# Reshaping a minibinder against nucleoside 2-deoxyribosyltransferase

The surface this binder covered on nucleoside 2-deoxyribosyltransferase was mostly one helix, a mix of hydrophobic and charged side chains, together with the N-terminus and a patch near the C-terminus. The binder was a 68-residue miniprotein that laid two helices against it. All structures and outcomes here come from computation, and no affinity was measured.

Target sequence: MTNKTLYLASPYGFSEHWRLKLLPDFVSKLEFMGASVLEPFDRNSHIDISAPGWANKVANSNLNDLRQADGLFAIVNGSPPDEGVMVEIGVAIALGKTTFLFRDDFRKCSDSNEYPLNLMVFLGLPSDSWNDYYYSSLDDLDCKKKAIYKWLRNEI

Starting binder: GREARIERLLAERLEYLARARRLFRKMYNKRREAGDDEDTEEFARTGTAALRRRAERIVEEYAALKAQ

Folding the sequences together gives this model.
């Protein structure tokens, strides 16, 4: 098993409650499986969001972290999902990064009959096995039959 | 004040670590029950290392804030 880095894209960073109560379990589970996790709201915590230019600093920091990461783990809850997360997915796909999706939001949000979300979200995934990269439960993150487990062990 | 904010941050970090340890125990027990001893041992090694690194970062962060 090799140490790989995952960029964690989520809609929760600007909400203190969601950031402090929800993200820790995602980060912890991924780390226990052997990943190094780049969680942008924690990594950007030193940036003064009341200062001019902060948004550009955050955006550039996130892009730099994406460039360094081996993969992207994206929380795509919402109807529609967060636009910032969608942009980060697009950047990750264009950079050739492996992508993993988490959605436990029960609402349907798709423009096709083949995917649970917008078809572009799945562009970086194998067309015949994208479900292996798609997680509906936090308990499934460490499932040996799904992609993250195999990817961290260099089996895919 | 500043000191109070530093102490609140530390308390949040320690709560985070305690939560991570409880989660690790649950995941470890589930893997042990599955019976793959090599997988369980590898998981324990990587998870323990992750918890140790997190604890170390908390200590370093606190020391840096107190030194400012």
């Amino acid at each position: 098993m090799t140490n790989k880095t995952l960029y964690l894209a989520s809609p929760y960073g600007f909400s203190e409650h969601w950031r402090l109560k929800l993200l820790p379990d995602f980060v912890s589970k991924l780390e226990f499986m052997g990943a190094s996790v780049l969680e942008p709201f924690d990594r950007n915590s030193h940036i003064d969001i009341s200062a001019p230019g902060w948004a550009n600093k955050v955006a550039n920091s996130n892009l730099n972290d994406l460039r360094q990461a081996d993969g992207l783990f994206a929380i795509v809850n919402g109807s529609p999902p967060d636009e910032g997360v969608m942009v980060e997915i697009g950047v990750a796909i264009a950079l050739g990064k492996t992508t993993f999706l988490f959605r436990d939001d029960f609402r349907k949000c798709s423009d096709s009959n083949e995917y649970p979300l917008n078809l572009m979200v799945f562009l970086g995934l194998p067309s015949d096995s994208w479900n292996d990269y798609y997680y509906s439960s936090l308990d499934d993150l460490d499932c040996k039959k799904k992609a993250i487990y195999k990817w961290l062990r260099n089996e895919i | 004040g500043r000191e109070a904010r530093i102490e609140r941050l530390l308390a949040e970090r320690l709560e985070y670590l305690a939560r991570a340890r409880r989660l690790f125990r649950k995941m470890y027990n589930k893997r042990r029950e599955a019976g793959d001893d090599e997988d369980t041992e590898e998981f324990a090694r990587t998870g323990t290392a992750a918890l140790r690194r997190r604890a170390e970062r908390i200590v370093e962060e606190y020391a840096a804030l107190k030194a400012q």

Each variant was made from, and compared with, the baseline, meaning the best design up to that point. Mutations always refer to the binder.

## The first helix and its neighbours

Y16F removed the hydroxyl from a first-helix tyrosine that only grazed target L20. With Y16F in place, predicted binding fell. The phenylalanine rested on target P24, while binder M27 lost target D142, and binder E42 and T46 both lost target M1. Such distant losses suggested a shift in how the whole binder sat.

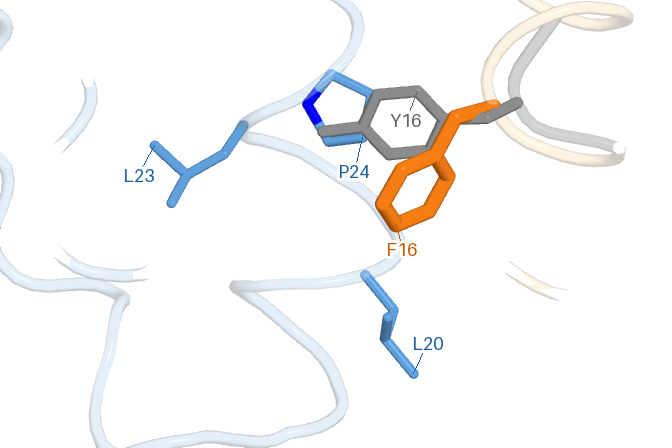
Y16F near target L20, L23 and P24, with the old side chain in gray, the new one in orange and target residues in blue. Here and below, any dashes link polar atoms that lie close in one sampled model; the description keeps to bonds found in a majority of the models.

M27E put an acid farther along the first helix, where methionine had lain against target K29, F32 and D142. With this mutation, the binder's modelled hold loosened sharply. No reliable bound arrangement emerged, so the cause was uncertain, but a carboxylate could be a poor neighbour for an aromatic ring and another acid.

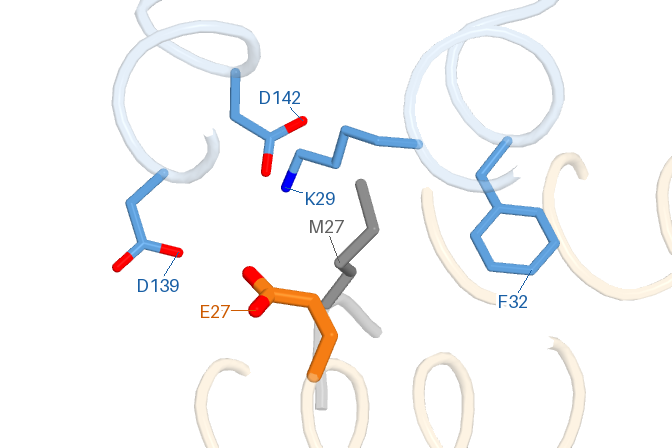
M27E beside target K29, F32, D139 and D142.

Y16F/M27Q/T46I changed both of those positions along with T46 on the second helix, which touched target M1 and hydrogen-bonded to the backbone of target F32. This variant was predicted to bind far worse. It could not be placed with confidence, and the three mutations' effects could not be separated from this result alone.

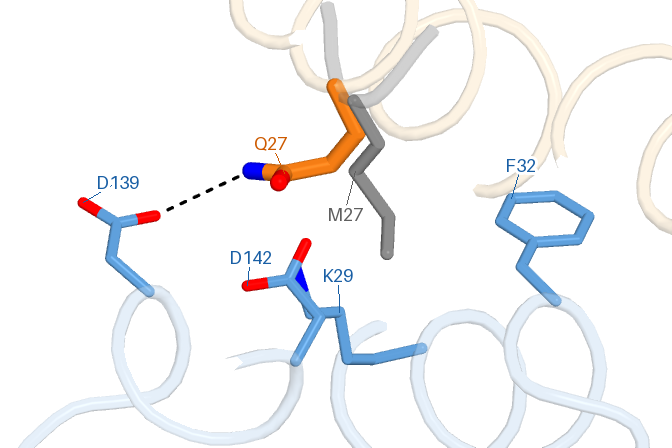
M27Q with target K29, F32, D139 and D142.

Y16K/M27L/R54M again altered the tyrosine near target L20 and the methionine on target K29, F32 and D142. It also replaced second-helix R54, which hydrogen-bonded to target S28 and formed a salt bridge with target E31. The binder carrying these mutations fell far below the baseline in predicted binding. Its position was unresolved. Methionine cannot reproduce arginine's polar contacts, which was one possible cost among several.

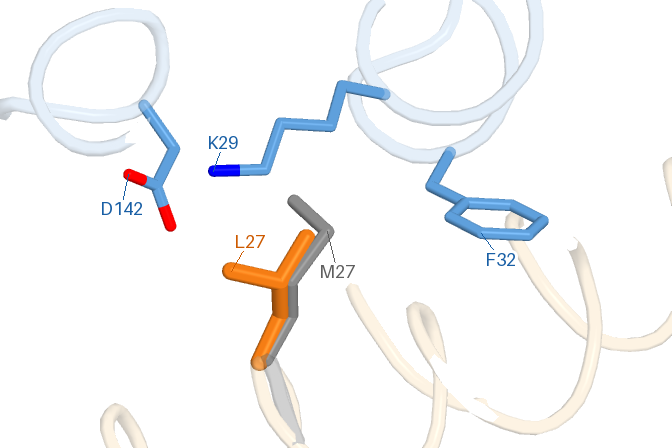
M27L, laid onto the earlier design's pose, near target K29, F32 and D142.

A20F/E42L/G47L enlarged two tiny residues: first-helix A20, which brushed target S28 and F32, and second-helix G47, which brushed target F32. It also removed binder E42, which touched target M1 and paired with target R153. With these in place, computed binding dropped steeply. There was no dependable structure to inspect, though crowding around target F32 and the missing charge were both plausible causes.

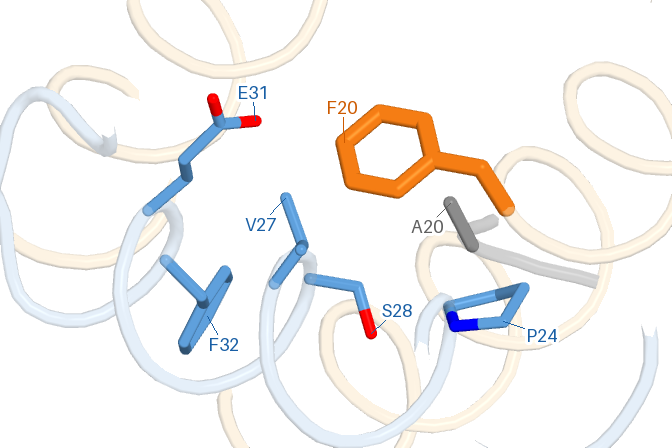
A20F among target P24, V27, S28, E31 and F32.

M27Q by itself swapped the methionine on target K29, F32 and D142 for a polar side chain of similar length. The predicted hold became much looser, and no convincing complex formed. Since glutamine is neutral, charge alone seemed unlikely to explain the M27E result. In this starting background, methionine's nonpolar packing may have mattered.

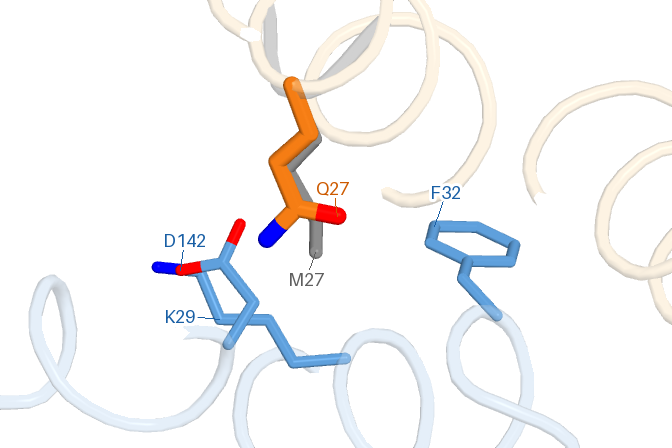
M27Q, superimposed on the earlier design's pose, with target K29, F32 and D142.

## Beside the target's N-terminus

T46I alone replaced the threonine that touched target M1 and hydrogen-bonded to the target F32 backbone. This variant was predicted to bind far better, and it became the baseline. Isoleucine kept the packing on target M1 but gave up the hydrogen bond, and binder E42 lost its own contact with that methionine. The contacts alone did not explain so large a gain. Possibly a nonpolar side chain suited the spot better, and isoleucine also tends to fit a helix more readily than threonine.

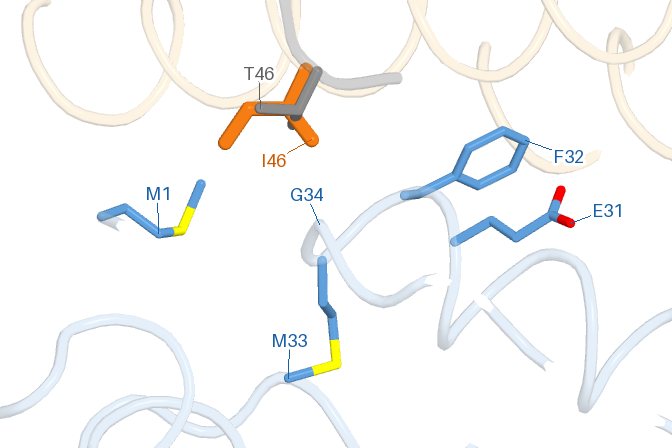
T46I next to target M1, E31, F32, M33 and G34.

## Along the target helix and its flanks

Y16F was then made on the T46I baseline, where the tyrosine lay against target L20 and P24. The resulting binder underperformed the baseline in predicted binding. The ring now touched target P24 and V27, so, as in the earlier Y16F variant, moving away from target L20 may have been the cost.

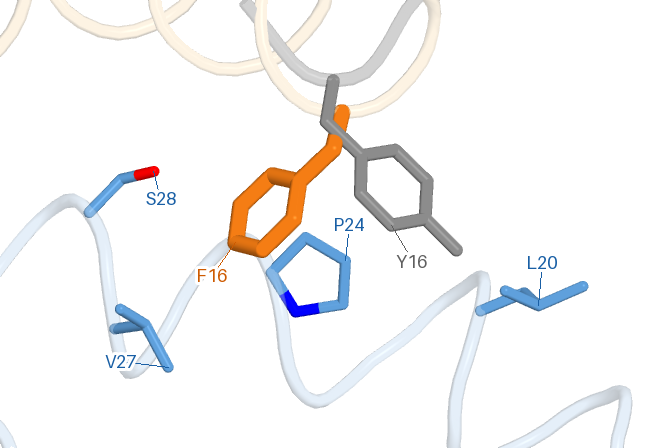
Y16F with target L20, P24, V27 and S28.

E12D/R19Q/L23Y changed three first-helix residues. Binder E12 grazed target L20, and binder L23 sat on target D25, K29 and F32. Binder R19 hydrogen-bonded to the target K21 backbone, touched target P24 and formed a salt bridge with target D25. With all three in place, predicted binding fell. D12 had no stable partner, Q19 kept its partners but traded the salt bridge for a hydrogen bond, and Y23 lost target F32. Binder Y16 also slid from target L20 to V27. These changes apparently outweighed a new salt bridge from binder K30 to target D139.

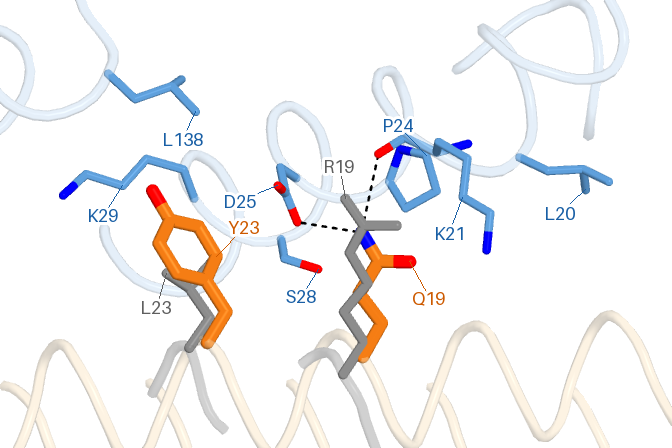
L23Y and R19Q facing target K21, P24, D25, S28 and K29.

R13N/F24Y/D39I removed two salt bridges, from first-helix R13 to target D42 and from second-helix D39 to target K144, and added a hydroxyl to binder F24, which leaned on target F32. The modelled hold loosened greatly. No trustworthy placement was found, and losing charge pairs at opposite ends of the site was a reasonable suspect.

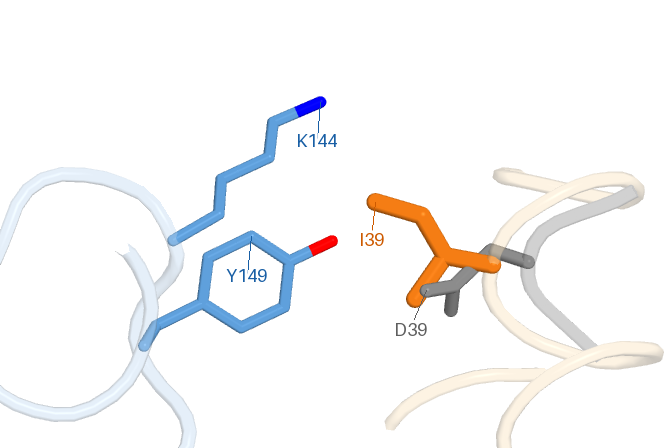
D39I near target K144 and Y149.

Y16K/A18Q/R54M replaced the ring on target L20 and P24, a first-helix alanine with no regular target contact, and the arginine holding target S28 and E31. This variant was expected to bind far worse. Its bound geometry stayed uncertain. Y16K and R54M had now appeared together in two large losses, though neither was isolated.

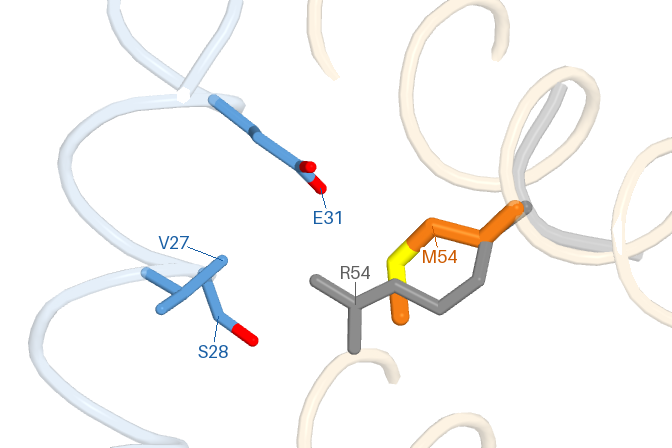
R54M, laid onto the earlier design's pose, by target V27, S28 and E31.

F24Y/R31M/G47K altered the binder ring and glycine beside target F32, plus first-helix R31, the salt-bridge partner of target D142. The binder carrying them trailed the baseline by a wide margin in predicted binding. No clear pose resulted. A long, charged lysine may not have fitted where glycine had been, or the lost charge pair may have mattered.

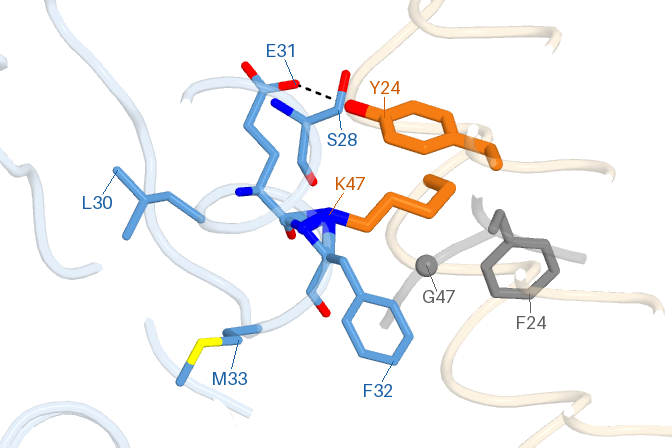
F24Y and G47K around target S28, E31, F32 and M33.

F24Y alone added just the hydroxyl to the first-helix ring on target F32. With F24Y in place, predicted binding stayed about level, and the baseline was kept. Tyrosine still packed against target F32, which pointed toward the companion mutations, or the combinations, as the trouble in the two earlier variants containing it.

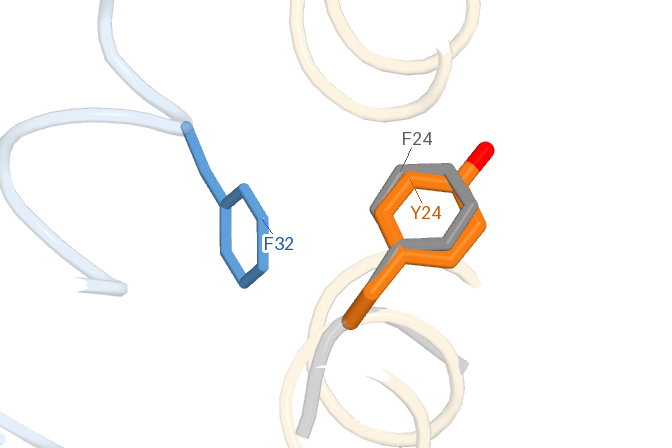
F24Y against target F32.

Y16F/R25E/M27Q changed the tyrosine on target L20 and P24, a first-helix arginine without a lasting target contact, and the methionine, which in this baseline packed only on target K29. The predicted hold tightened, and all three mutations joined T46I in the baseline. F16 kept both of the tyrosine's partners, E25 made no stable contact, and Q27 skimmed target K29 and F32. Binder E12 gained a salt bridge to target R19, binder R13 a hydrogen bond to target S45, and binder I46 a contact with target M33, while binder A50 lost target F32.

This sequence differed from the earlier Y16F/M27Q/T46I variant only by R25E, so that mutation made the difference in this background. Direct contacts did not explain why. The charge reversal might have altered the binder's internal interactions or its overall electrostatics.

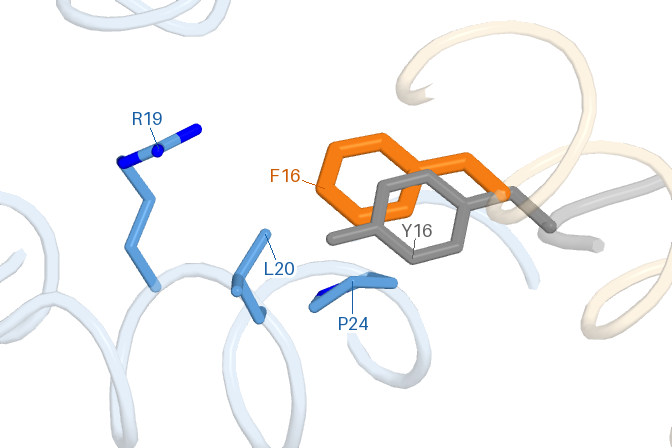
Y16F alongside target R19, L20 and P24.

## The rim of the interface

E12N/I46V/E61N shortened three side chains. Binder E12 paired with target R19 and touched target L20, binder I46 sat on target M1, F32 and M33, and second-helix E61 packed against and hydrogen-bonded to target H46. This variant was predicted to bind about equally and was not adopted. N12 kept only target L20, V46 made merely glancing contacts, and N61 let go of the target. Binder L9 gained target S45, so the lost contacts may have been either dispensable or offset.

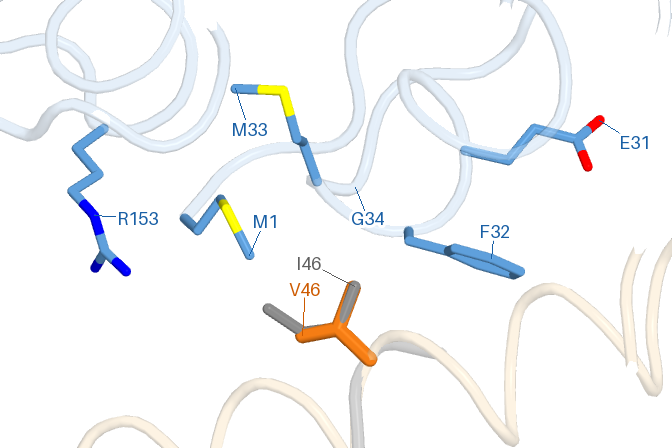
I46V among target M1, E31, F32, M33, G34 and R153.

R13K exchanged the arginine that paired with target D42 and hydrogen-bonded to target S45 for another positive residue. This binder roughly matched the baseline in computed binding, and arginine stayed. Lysine kept the salt bridge but lost the hydrogen bond, while binder L9 picked up target S45. The charge seemed to matter more than which side chain supplied it.

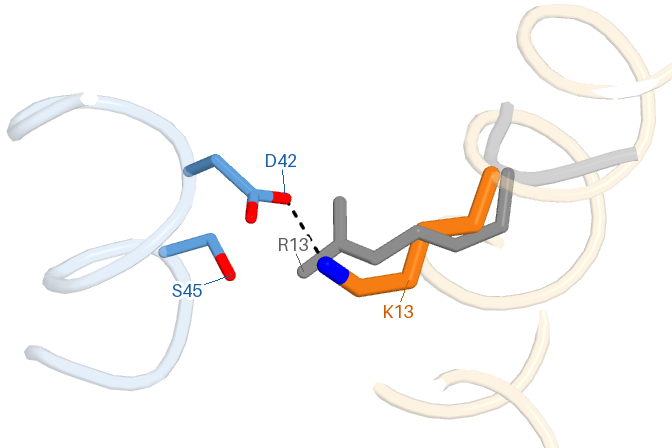
R13K with target D42 and S45.

E12Y put an aromatic ring in place of the glutamate that paired with target R19 and touched target L20. With E12Y in place, predicted binding fell. Tyrosine kept target L20 but lost the salt bridge, binder F16 moved from target L20 to V27, and binder R13 and R54 lost their hydrogen bonds to target S45 and S28. Because the variant containing E12N had tolerated losing the same salt bridge, the ring's bulk was the likelier problem.

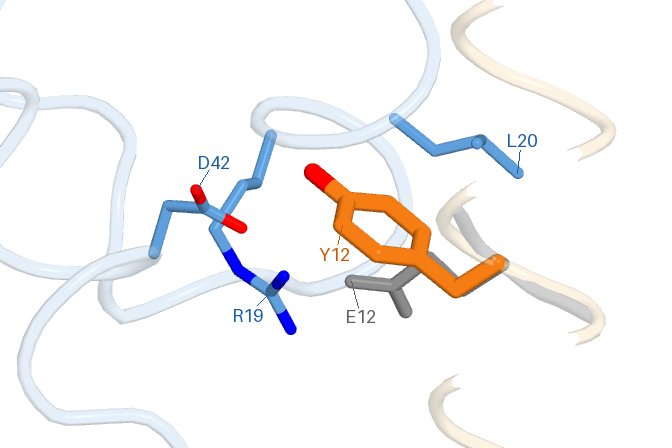
E12Y near target R19, L20 and D42.

## The interface as a whole

The best design was Y16F/R25E/M27Q/T46I. It was predicted to bind far better than the start, and its interface was modelled with confidence.

Final binder: GREARIERLLAERLEFLARARRLFEKQYNKRREAGDDEDTEEFARIGTAALRRRAERIVEEYAALKAQ

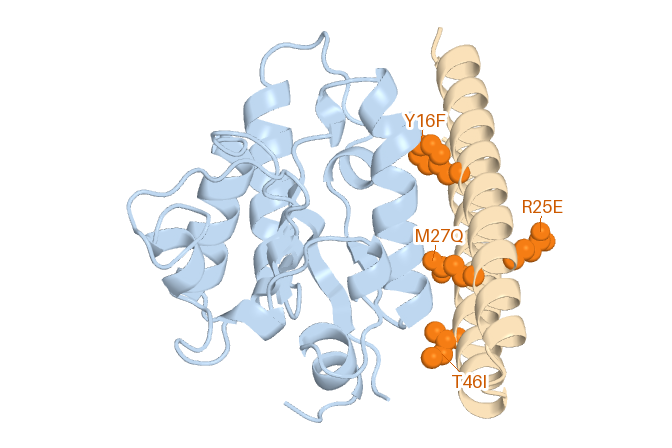
The whole final complex, with the target in pale blue, the binder in pale orange and side chains that differ from the start as orange spheres.

The predictions favored a nonpolar cluster around target F32, built from binder L23, F24, F43, I46 and L51. Isoleucine at binder position 46 gave the clearest single gain, and position 24 accepted tyrosine as well as phenylalanine. Position 16 did best with an aromatic ring that stayed on both target L20 and P24.

Around that cluster, the favored design matched the target's charges. Binder R13, R19 and R31 met target D42, D25 and D142, respectively, and binder R54 and R57 shared target E31. Binder E12, D39 and E42 met target R19, K144 and R153.

The predictions argued against tyrosine at binder position 12 and glutamate at 27. They also disfavored bulk at positions 20 and 47, lysine at 16 and removal of most of the salt bridges tested, though only in combined variants. Y16F and M27Q each hurt alone and were favored only together with R25E and T46I, so the predictions supported keeping those four as a set.